# Helix mutations in a minibinder against bacterial ferredoxin

A proline, flanked by a cysteine and a valine in a surface loop, marks this site on bacterial ferredoxin, a small iron-sulfur electron carrier. Around it, loops and short helices present a mixture of nonpolar and acidic side chains.

Target sequence: MAYVITQRCVGTKAGSCTEVCPVDCIQPTPDHPDFDEVEQLFINPDDCIECGACVPVCPNDAVFDEEDVPQDLLGDIAANAAHFAA

Starting binder sequence: SERARLIRYLVFIRLVMKVAIDFLIEHPEETGDDDEKMRELIIRLIREAVPVLARERGFDFSEEELRELLRMTLEFFEEHEDKIIAYIKRKRQ

Predicted starting complex, target first:
């Protein structure tokens, strides 16, 4: 299953995860003008190769395999997909 | 720190993988849709890119670290090969 950035990312947006994604499915990147407009970063589930490289580099432990997303954060799965549908 | 070292290694592995992936997306004539040809070309590009990117991007890796990064990058590709190949094919369309 694709990885998901949860709302634990809110307020920090460290950006380390964007630097390690080999398919660049994590957006917006720190140099993009939208970076300051969003409260968190998002993973495009259509492009994610499920490698998990983004998990250990996140200082807020915000990133999960979809199967491991904590139950109180399940809404974040749809939030990641919805970001890219618009 | 160990987190900083991990990030530096993962950034480098990502750079190598991105070079290989982008090349295959942009050059479908090199392999067609043949999975084994794509696998063989990706492995060749990884081996070629590791020493070049380390030098050109100013990474200060020892020779032992470069050998470890090559091994780690090849293992990364082998573990995720099917999804990487599927991604390339999707982006070629």
């Amino acid at each position: 299953m694709a990885y998901v950035i949860t709302q634990r990312c809110v307020g920090t947006k460290a950006g380390s995860c964007t630097e390690v994604c080999p398919v660049d499915c994590i957006q917006p990147t720190p140099d993009h003008p939208d970076f300051d407009e969003v409260e968190q970063l998002f993973i495009n589930p259509d492009d994610c190769i499920e490698c998990g490289a983004c998990v250990p580099v996140c200082p807020n432990d915000a990133v999960f395999d979809e199967e491991d997303v904590p139950q109180d954060l399940l809404g974040d799965i749809a939030a990641n997909a919805a970001h890219f549908a618009a | 720190s160990e987190r900083a070292r991990l990030i530096r290694y993962l950034v480098f592995i990502r750079l190598v993988m991105k070079v290989a992936i982008d090349f295959l997306i942009e050059h479908p004539e090199e392999t067609g849709d043949d999975d084994e040809k794509m696998r063989e070309l990706i492995i060749r590009l990884i081996r070629e890119a590791v020493p070049v990117l380390a030098r050109e991007r100013g990474f200060d890796f020892s020779e032992e670290e470069l050998r470890e990064l090559l091994r780690m990058t090849l293992e990364f590709f082998e573990e995720h090969e099917d999804k990487i190949i599927a991604y390339i094919k999707r982006k070629r369309q």

The 93-residue binder meets the target with helices 1 and 3. Every structure and binding outcome here is computed rather than measured. Each variant is made from the best design so far, and its mutations are carried forward only where stated.

## R3I

Binder Arg3, early in helix 1, hydrogen-bonds to the backbone of target Pro56 and Cys58. With R3I, predicted association is on par with the starting design. Isoleucine makes no lasting contact, which suggests that these hydrogen bonds add little.

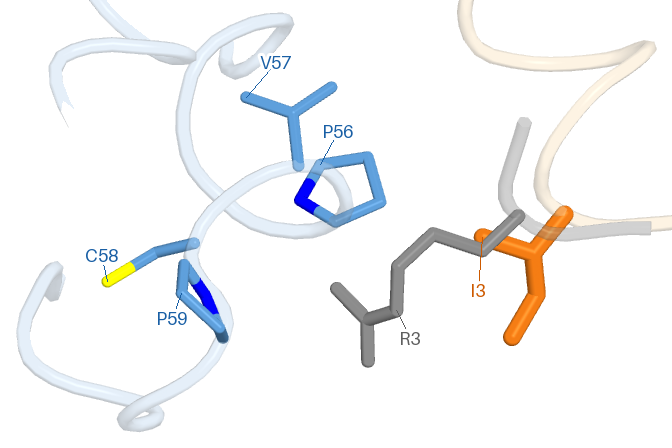
R3I near target Pro56, Val57, Cys58 and Pro59, with the old side chain gray, the new one orange and target residues blue. Only one of the repeated predictions is pictured each time, with dashes for its possible hydrogen bonds; only those that persist from model to model count as bonds in the text.

## R3M

R3M replaces the same backbone-binding arginine with a flexible, nonpolar side chain. The predicted consequence is preserved binding. Methionine only grazes target Pro56, again implying that the interface does not depend on arginine here.

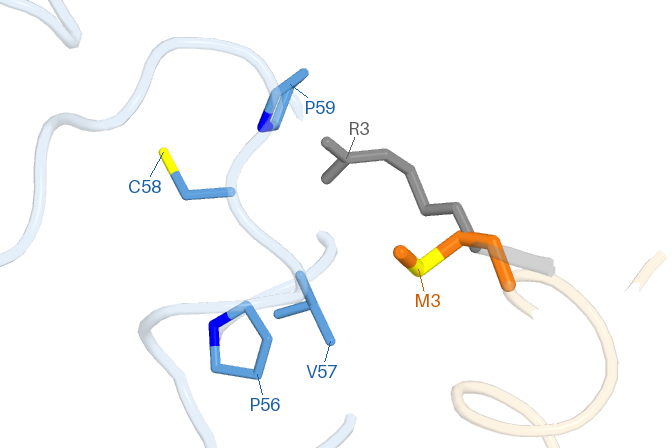
R3M beside target Pro56, Val57, Cys58 and Pro59.

## F76D

Binder Phe76, in helix 3, lies against target Pro22, Ile49 and Cys51. The F76D variant is expected to bind less avidly than the best design so far. Aspartate keeps only a marginal contact with Cys51. The likely cost is lost nonpolar cover, along with a negative charge brought close to an acidic target.

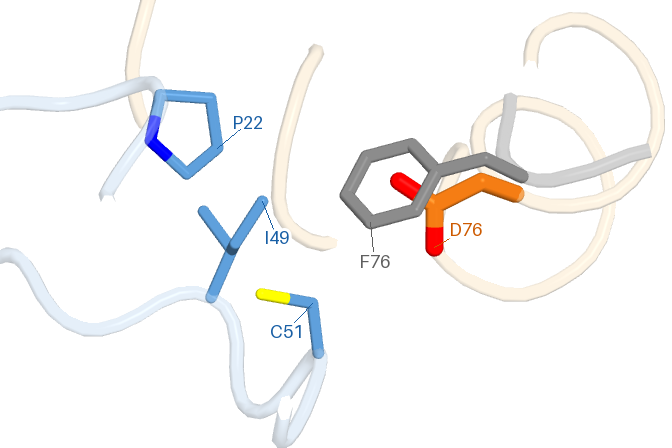
F76D with target Pro22, Ile49 and Cys51.

## K91R

Binder Lys91, near the end of helix 3, forms a salt bridge with target Asp47. For the binder carrying K91R, computed association matches the best design so far. Arginine retains the charge but finds no stable partner, so this bridge appears dispensable.

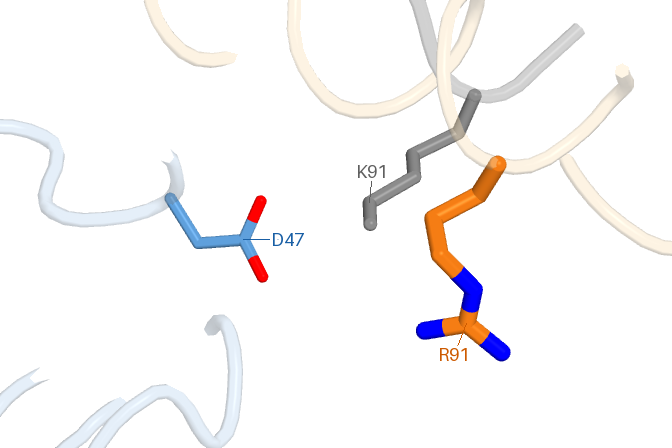
K91R near target Asp47.

## R14I/K83N

Binder Arg14, in helix 1, runs along target Glu19 through Pro22, hydrogen-bonds to the Cys21 backbone and pairs with Asp24. Binder Lys83, in helix 3, touches target Ile49 and forms a salt bridge with Glu50. The modelled consequence of R14I/K83N is weakened binding.

Ile14 contacts target Val20, Cys21, Pro22 and Ala53, while Asn83 touches target Ile49 and hydrogen-bonds to its backbone. Binder Leu10 gains target Ala53, but binder Leu6, Lys18 and Phe76 lose packing against Pro56, Asp24 and Pro22, respectively. Giving up salt bridges on both helices may explain the decline, though neither mutation can be blamed alone.

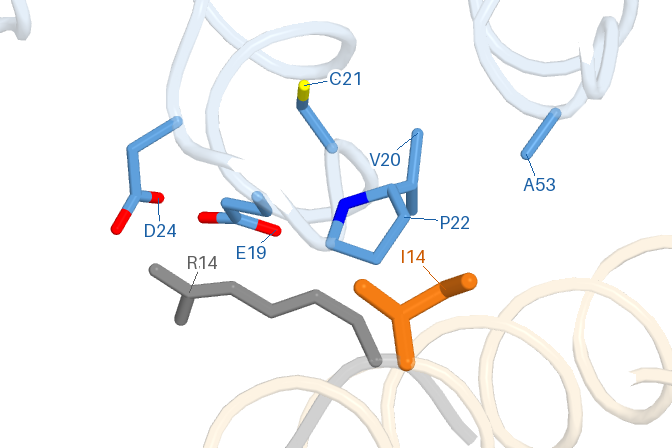
R14I with target Glu19 through Pro22, Asp24 and Ala53.

## I21M/Y87N

Binder Ile21, in helix 1, skims target Pro22 and Val23, while binder Tyr87, in helix 3, rests on Val23 and Asp47. The I21M/Y87N variant is predicted to bind far less avidly than the best design so far.

Both new side chains touch target Val23, but Asn87 misses Asp47. Binder Lys91 trades its Asp47 bridge for a hydrogen bond to the Val23 backbone, binder Lys83 loses packing against target Glu50, and binder His80 gains target Ile49. Loss of the broad aromatic ring is a plausible cause, although this pair does not isolate it.

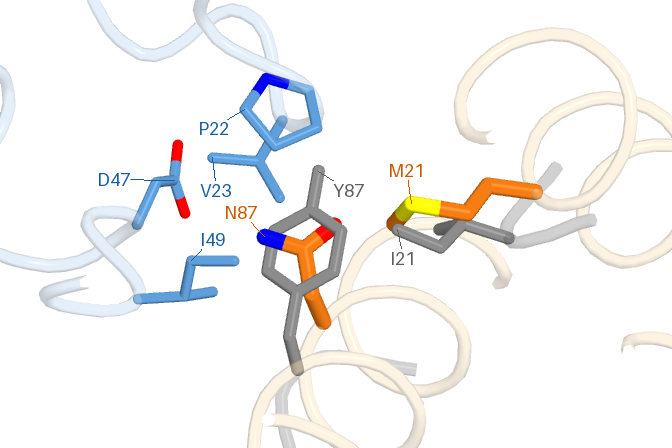
I21M/Y87N with target Pro22, Val23, Asp47 and Ile49.

## R90N

Binder Arg90, in helix 3, hydrogen-bonds to the backbone of target Asp46 and pairs with Asp47. With R90N, modelled association is level with the best design so far. Asparagine holds neither contact. Such polar interactions may yield little net gain because water competes for the same groups.

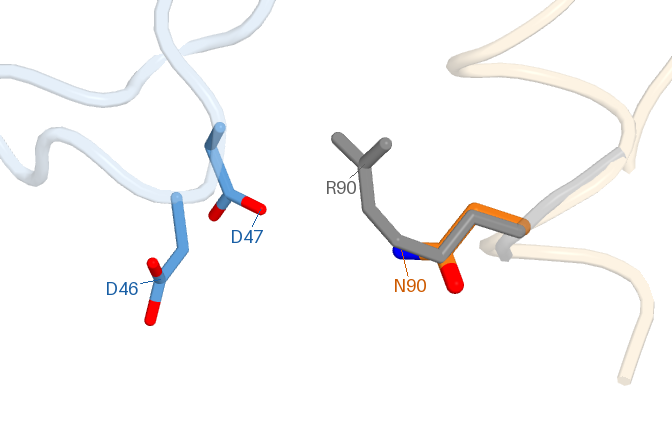
R90N beside target Asp46 and Asp47.

## R14M

R14M alone replaces the binder arginine that spans target Glu19 through Pro22 and pairs with Asp24. The computed consequence is preserved binding.

Methionine lies against target Val20, Pro22 and Ala53. Binder Leu10 shifts from Val20 to Ala53, binder Ile21 gains Pro22, binder Leu6 leaves target Pro56, and binder Asp22 comes near the like-charged target Asp24. Nonpolar packing may offset the lost polar bonds. Losing arginine therefore seems insufficient by itself to explain R14I/K83N.

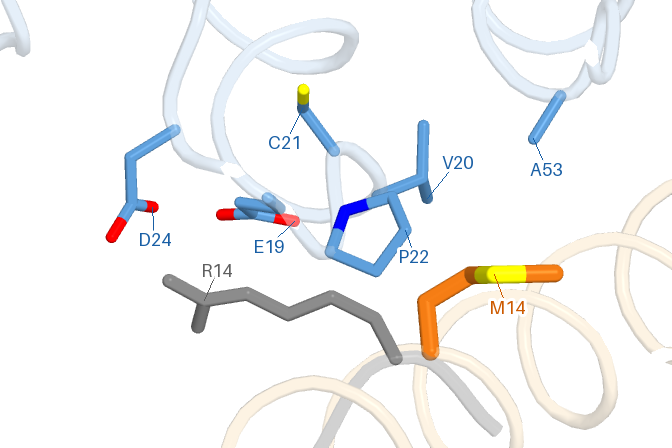
R14M with target Glu19 through Pro22, Asp24 and Ala53.

## Y87F/K91I

Binder Tyr87 covers target Val23 and Asp47, and binder Lys91 pairs with that same aspartate. The Y87F/K91I variant is expected to bind about as well as the best design so far. Phenylalanine keeps the ring's contacts, while Ile91 has no persistent partner. The tyrosine hydroxyl and lysine charge both seem expendable while the ring remains.

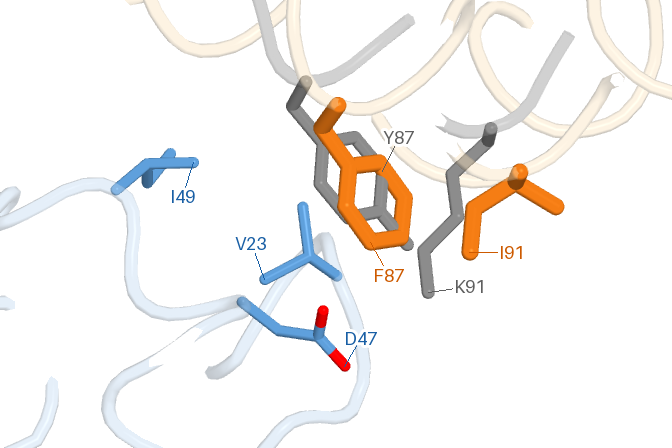
Y87F/K91I with target Val23, Asp47 and Ile49.

## H80Y

Binder His80, in helix 3, sits against target Cys51. For the binder carrying H80Y, predicted association is on par with the best design so far. Tyrosine touches the same cysteine, and its larger ring apparently finds nothing more to engage.

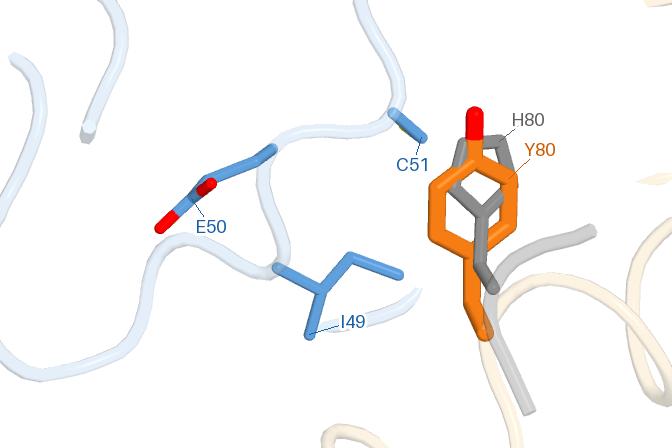
H80Y beside target Ile49, Glu50 and Cys51.

## I7V

Binder Ile7, in helix 1, contacts target Val57. The modelled consequence of I7V is preserved binding. Valine still reaches Val57, so isoleucine's extra carbon probably contributes little.

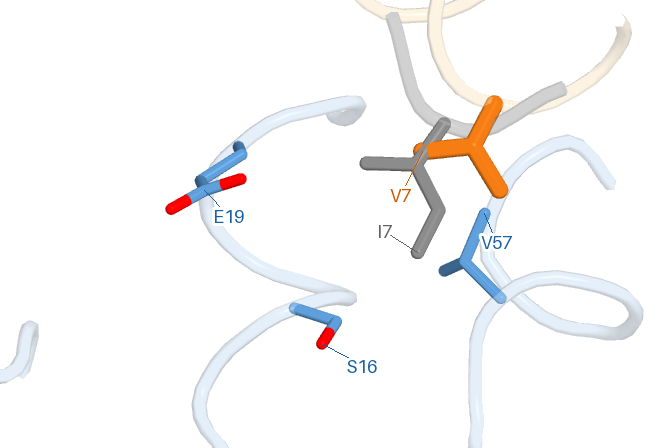
I7V with target Ser16, Glu19 and Val57.

## L69M/H80T

In binder helix 3, Leu69 has no regular contact with the target, while His80 meets target Cys51. The L69M/H80T variant is predicted to bind more avidly than the best design so far, and both mutations are carried forward.

Met69 also stays off the target, Thr80 keeps the cysteine contact, and binder Arg14 loses its packing against target Glu19. These contacts do not explain the gain, and the credit belongs to the pair.

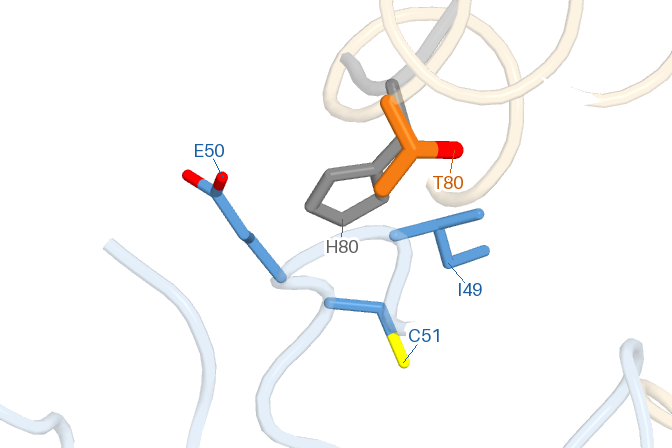
H80T beside target Ile49, Glu50 and Cys51.

## I7F

In the L69M/H80T design, binder Ile7 still touches only target Val57. With I7F, computed association is favored over the best design so far, and the mutation is kept.

Phenylalanine spans target Ser16, Glu19, Val20 and Val57, linking two helical stretches of the site. This wider coverage probably outweighs the loss of binder Arg3's hydrogen bond to target Cys58 and binder Val11's contact with Glu19. Isoleucine and valine both seem too short to cover this surface.

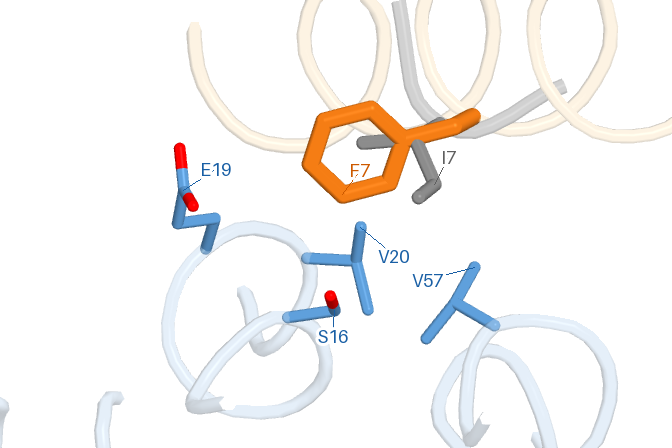
I7F with target Ser16, Glu19, Val20 and Val57.

## Y87K

Binder Tyr87 rests on target Val23 and Asp47 and, in this design, also hydrogen-bonds to the Val23 backbone. The predicted consequence of Y87K is greatly weakened binding.

Lysine touches Val23 and forms a salt bridge with Asp47, while binder Lys91 loses its own bridge there. A complementary charge seems a poor substitute for a flat, rigid ring. That reading fits both the tolerated phenylalanine and the steep decline in the variant containing asparagine.

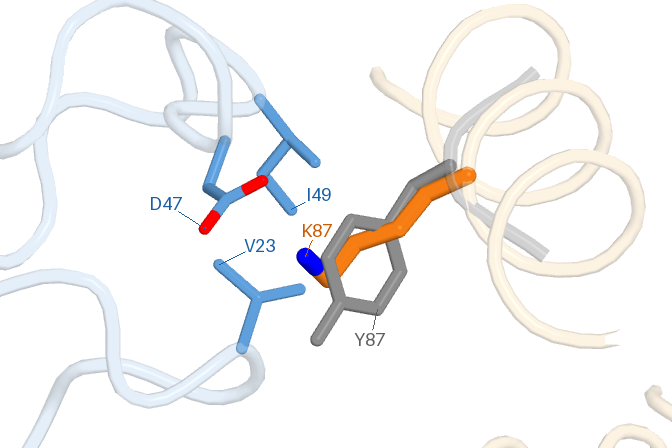
Y87K with target Val23, Asp47 and Ile49.

## L10M

Binder Leu10, in helix 1, leans on target Val20. The L10M variant is expected to bind less avidly than the best design so far. Methionine keeps Val20 and adds target Ala53, Pro56 and Val57, so its contacts do not account for the decline. The longer chain may crowd the interface or cost more to hold still.

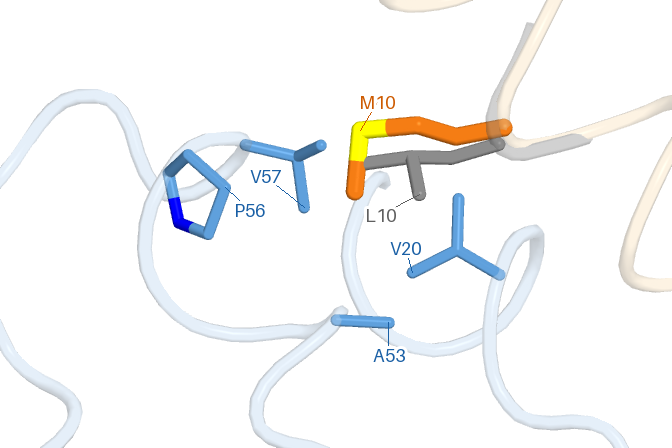
L10M with target Val20, Ala53, Pro56 and Val57.

## F76M

Binder Phe76 lies across target Pro22, Ile49 and Cys51. For the binder carrying F76M, modelled association is favored over the best design so far, and the mutation is carried forward.

Methionine retains only Cys51. Binder Met17 now meets target Pro22 as binder Arg14 leaves it, and binder Thr80 gains target Ile49. A slimmer nonpolar side chain may let its neighbours settle against the loops, without the charge that aspartate brings to this position.

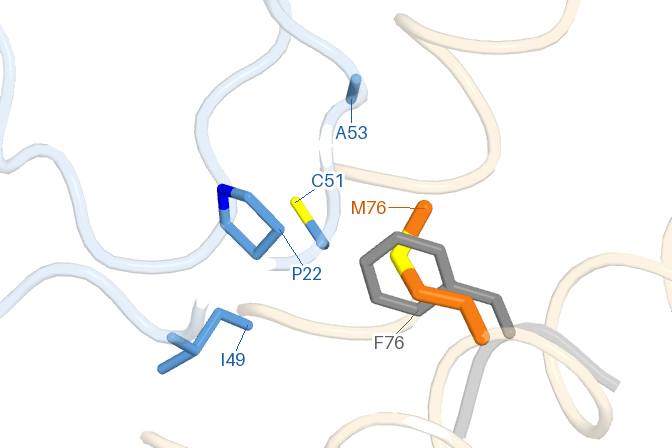
F76M with target Pro22, Ile49, Cys51 and Ala53.

## R14K

Binder Arg14 now touches target Val20 and Cys21, hydrogen-bonds to the Cys21 backbone and pairs with Asp24. The computed consequence of R14K is preserved binding, and arginine stays. Lysine reproduces these interactions and adds contact with target Glu19, suggesting that either long, positive side chain fits.

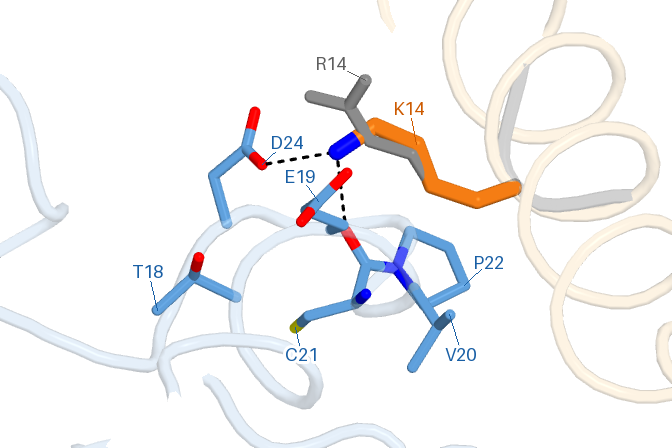
R14K with target Thr18 through Pro22 and Asp24.

## T80M

Binder Thr80 sits against target Ile49 and Cys51. The T80M variant is predicted to bind less avidly than the best design so far. Methionine keeps both and adds target Glu50, while binder Arg14 regains target Pro22, so the contacts offer no clear explanation. Compact threonine may fit this loop better, although tyrosine's parity with histidine in the starting design argues against a simple size rule.

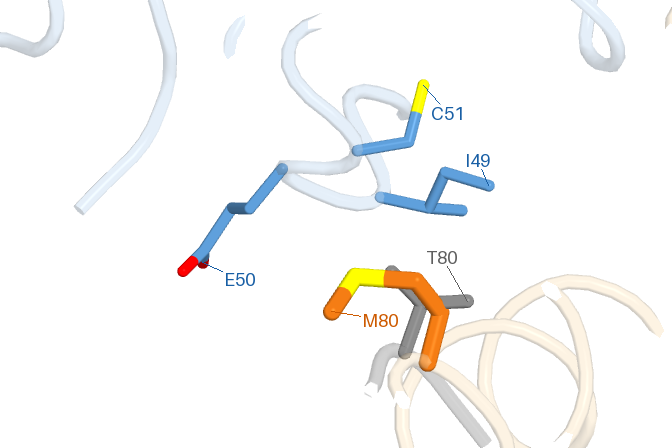
T80M beside target Ile49, Glu50 and Cys51.

## I84L

Binder Ile84, in helix 3, presses against target Ile49. With I84L, predicted association is on par with the best design so far, and isoleucine stays. Leucine keeps that contact, and binder Lys18 and Ile21 both pick up target Pro22. Either branching pattern appears to serve.

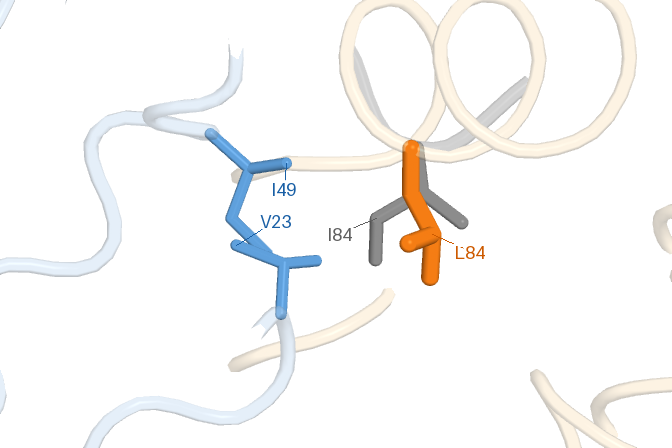
I84L with target Val23 and Ile49.

## I7F/L69M/F76M/H80T

The best design overall carries I7F/L69M/F76M/H80T. Its predicted binding is far better than that of the starting design, and its interface is modelled with confidence.

Final sequence: SERARLFRYLVFIRLVMKVAIDFLIEHPEETGDDDEKMRELIIRLIREAVPVLARERGFDFSEEELREMLRMTLEMFEETEDKIIAYIKRKRQ

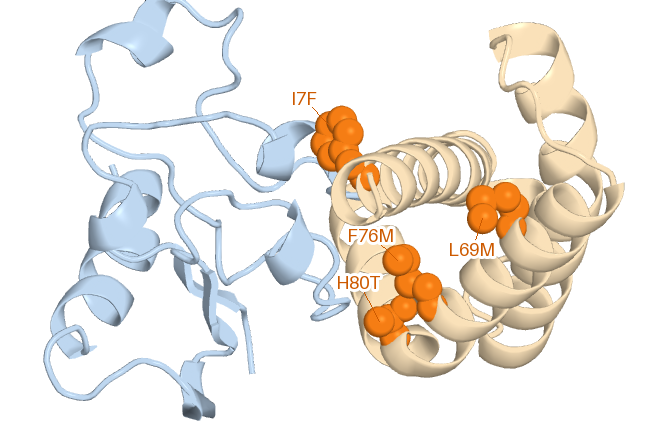
The whole final complex, with the target pale blue, the binder pale orange and side chains that differ from the start as orange spheres.

## What this target wants from a binder

The predictions favor aromatic rings at two binder positions: phenylalanine at 7, across target Ser16, Glu19, Val20 and Val57, and tyrosine or phenylalanine at 87, over target Val23 and Asp47. They prefer leucine to methionine at binder position 10, against target Val20. Facing target Ile49 and Cys51, they favor binder Met76 and Thr80, with isoleucine or leucine at 84. Threonine's advantage over histidine is seen only together with L69M.

Positive residues complement this acidic site, but the models tolerate separate replacement of binder Arg3, Arg90 and Lys91. Binder position 14 accepts the long side chains of arginine, lysine or methionine. The predictions argue against removing the ring at 87, placing aspartate at 76, combining R14I with K83N, and using methionine at 10 or 80, where touching more of the target comes with weaker modelled binding.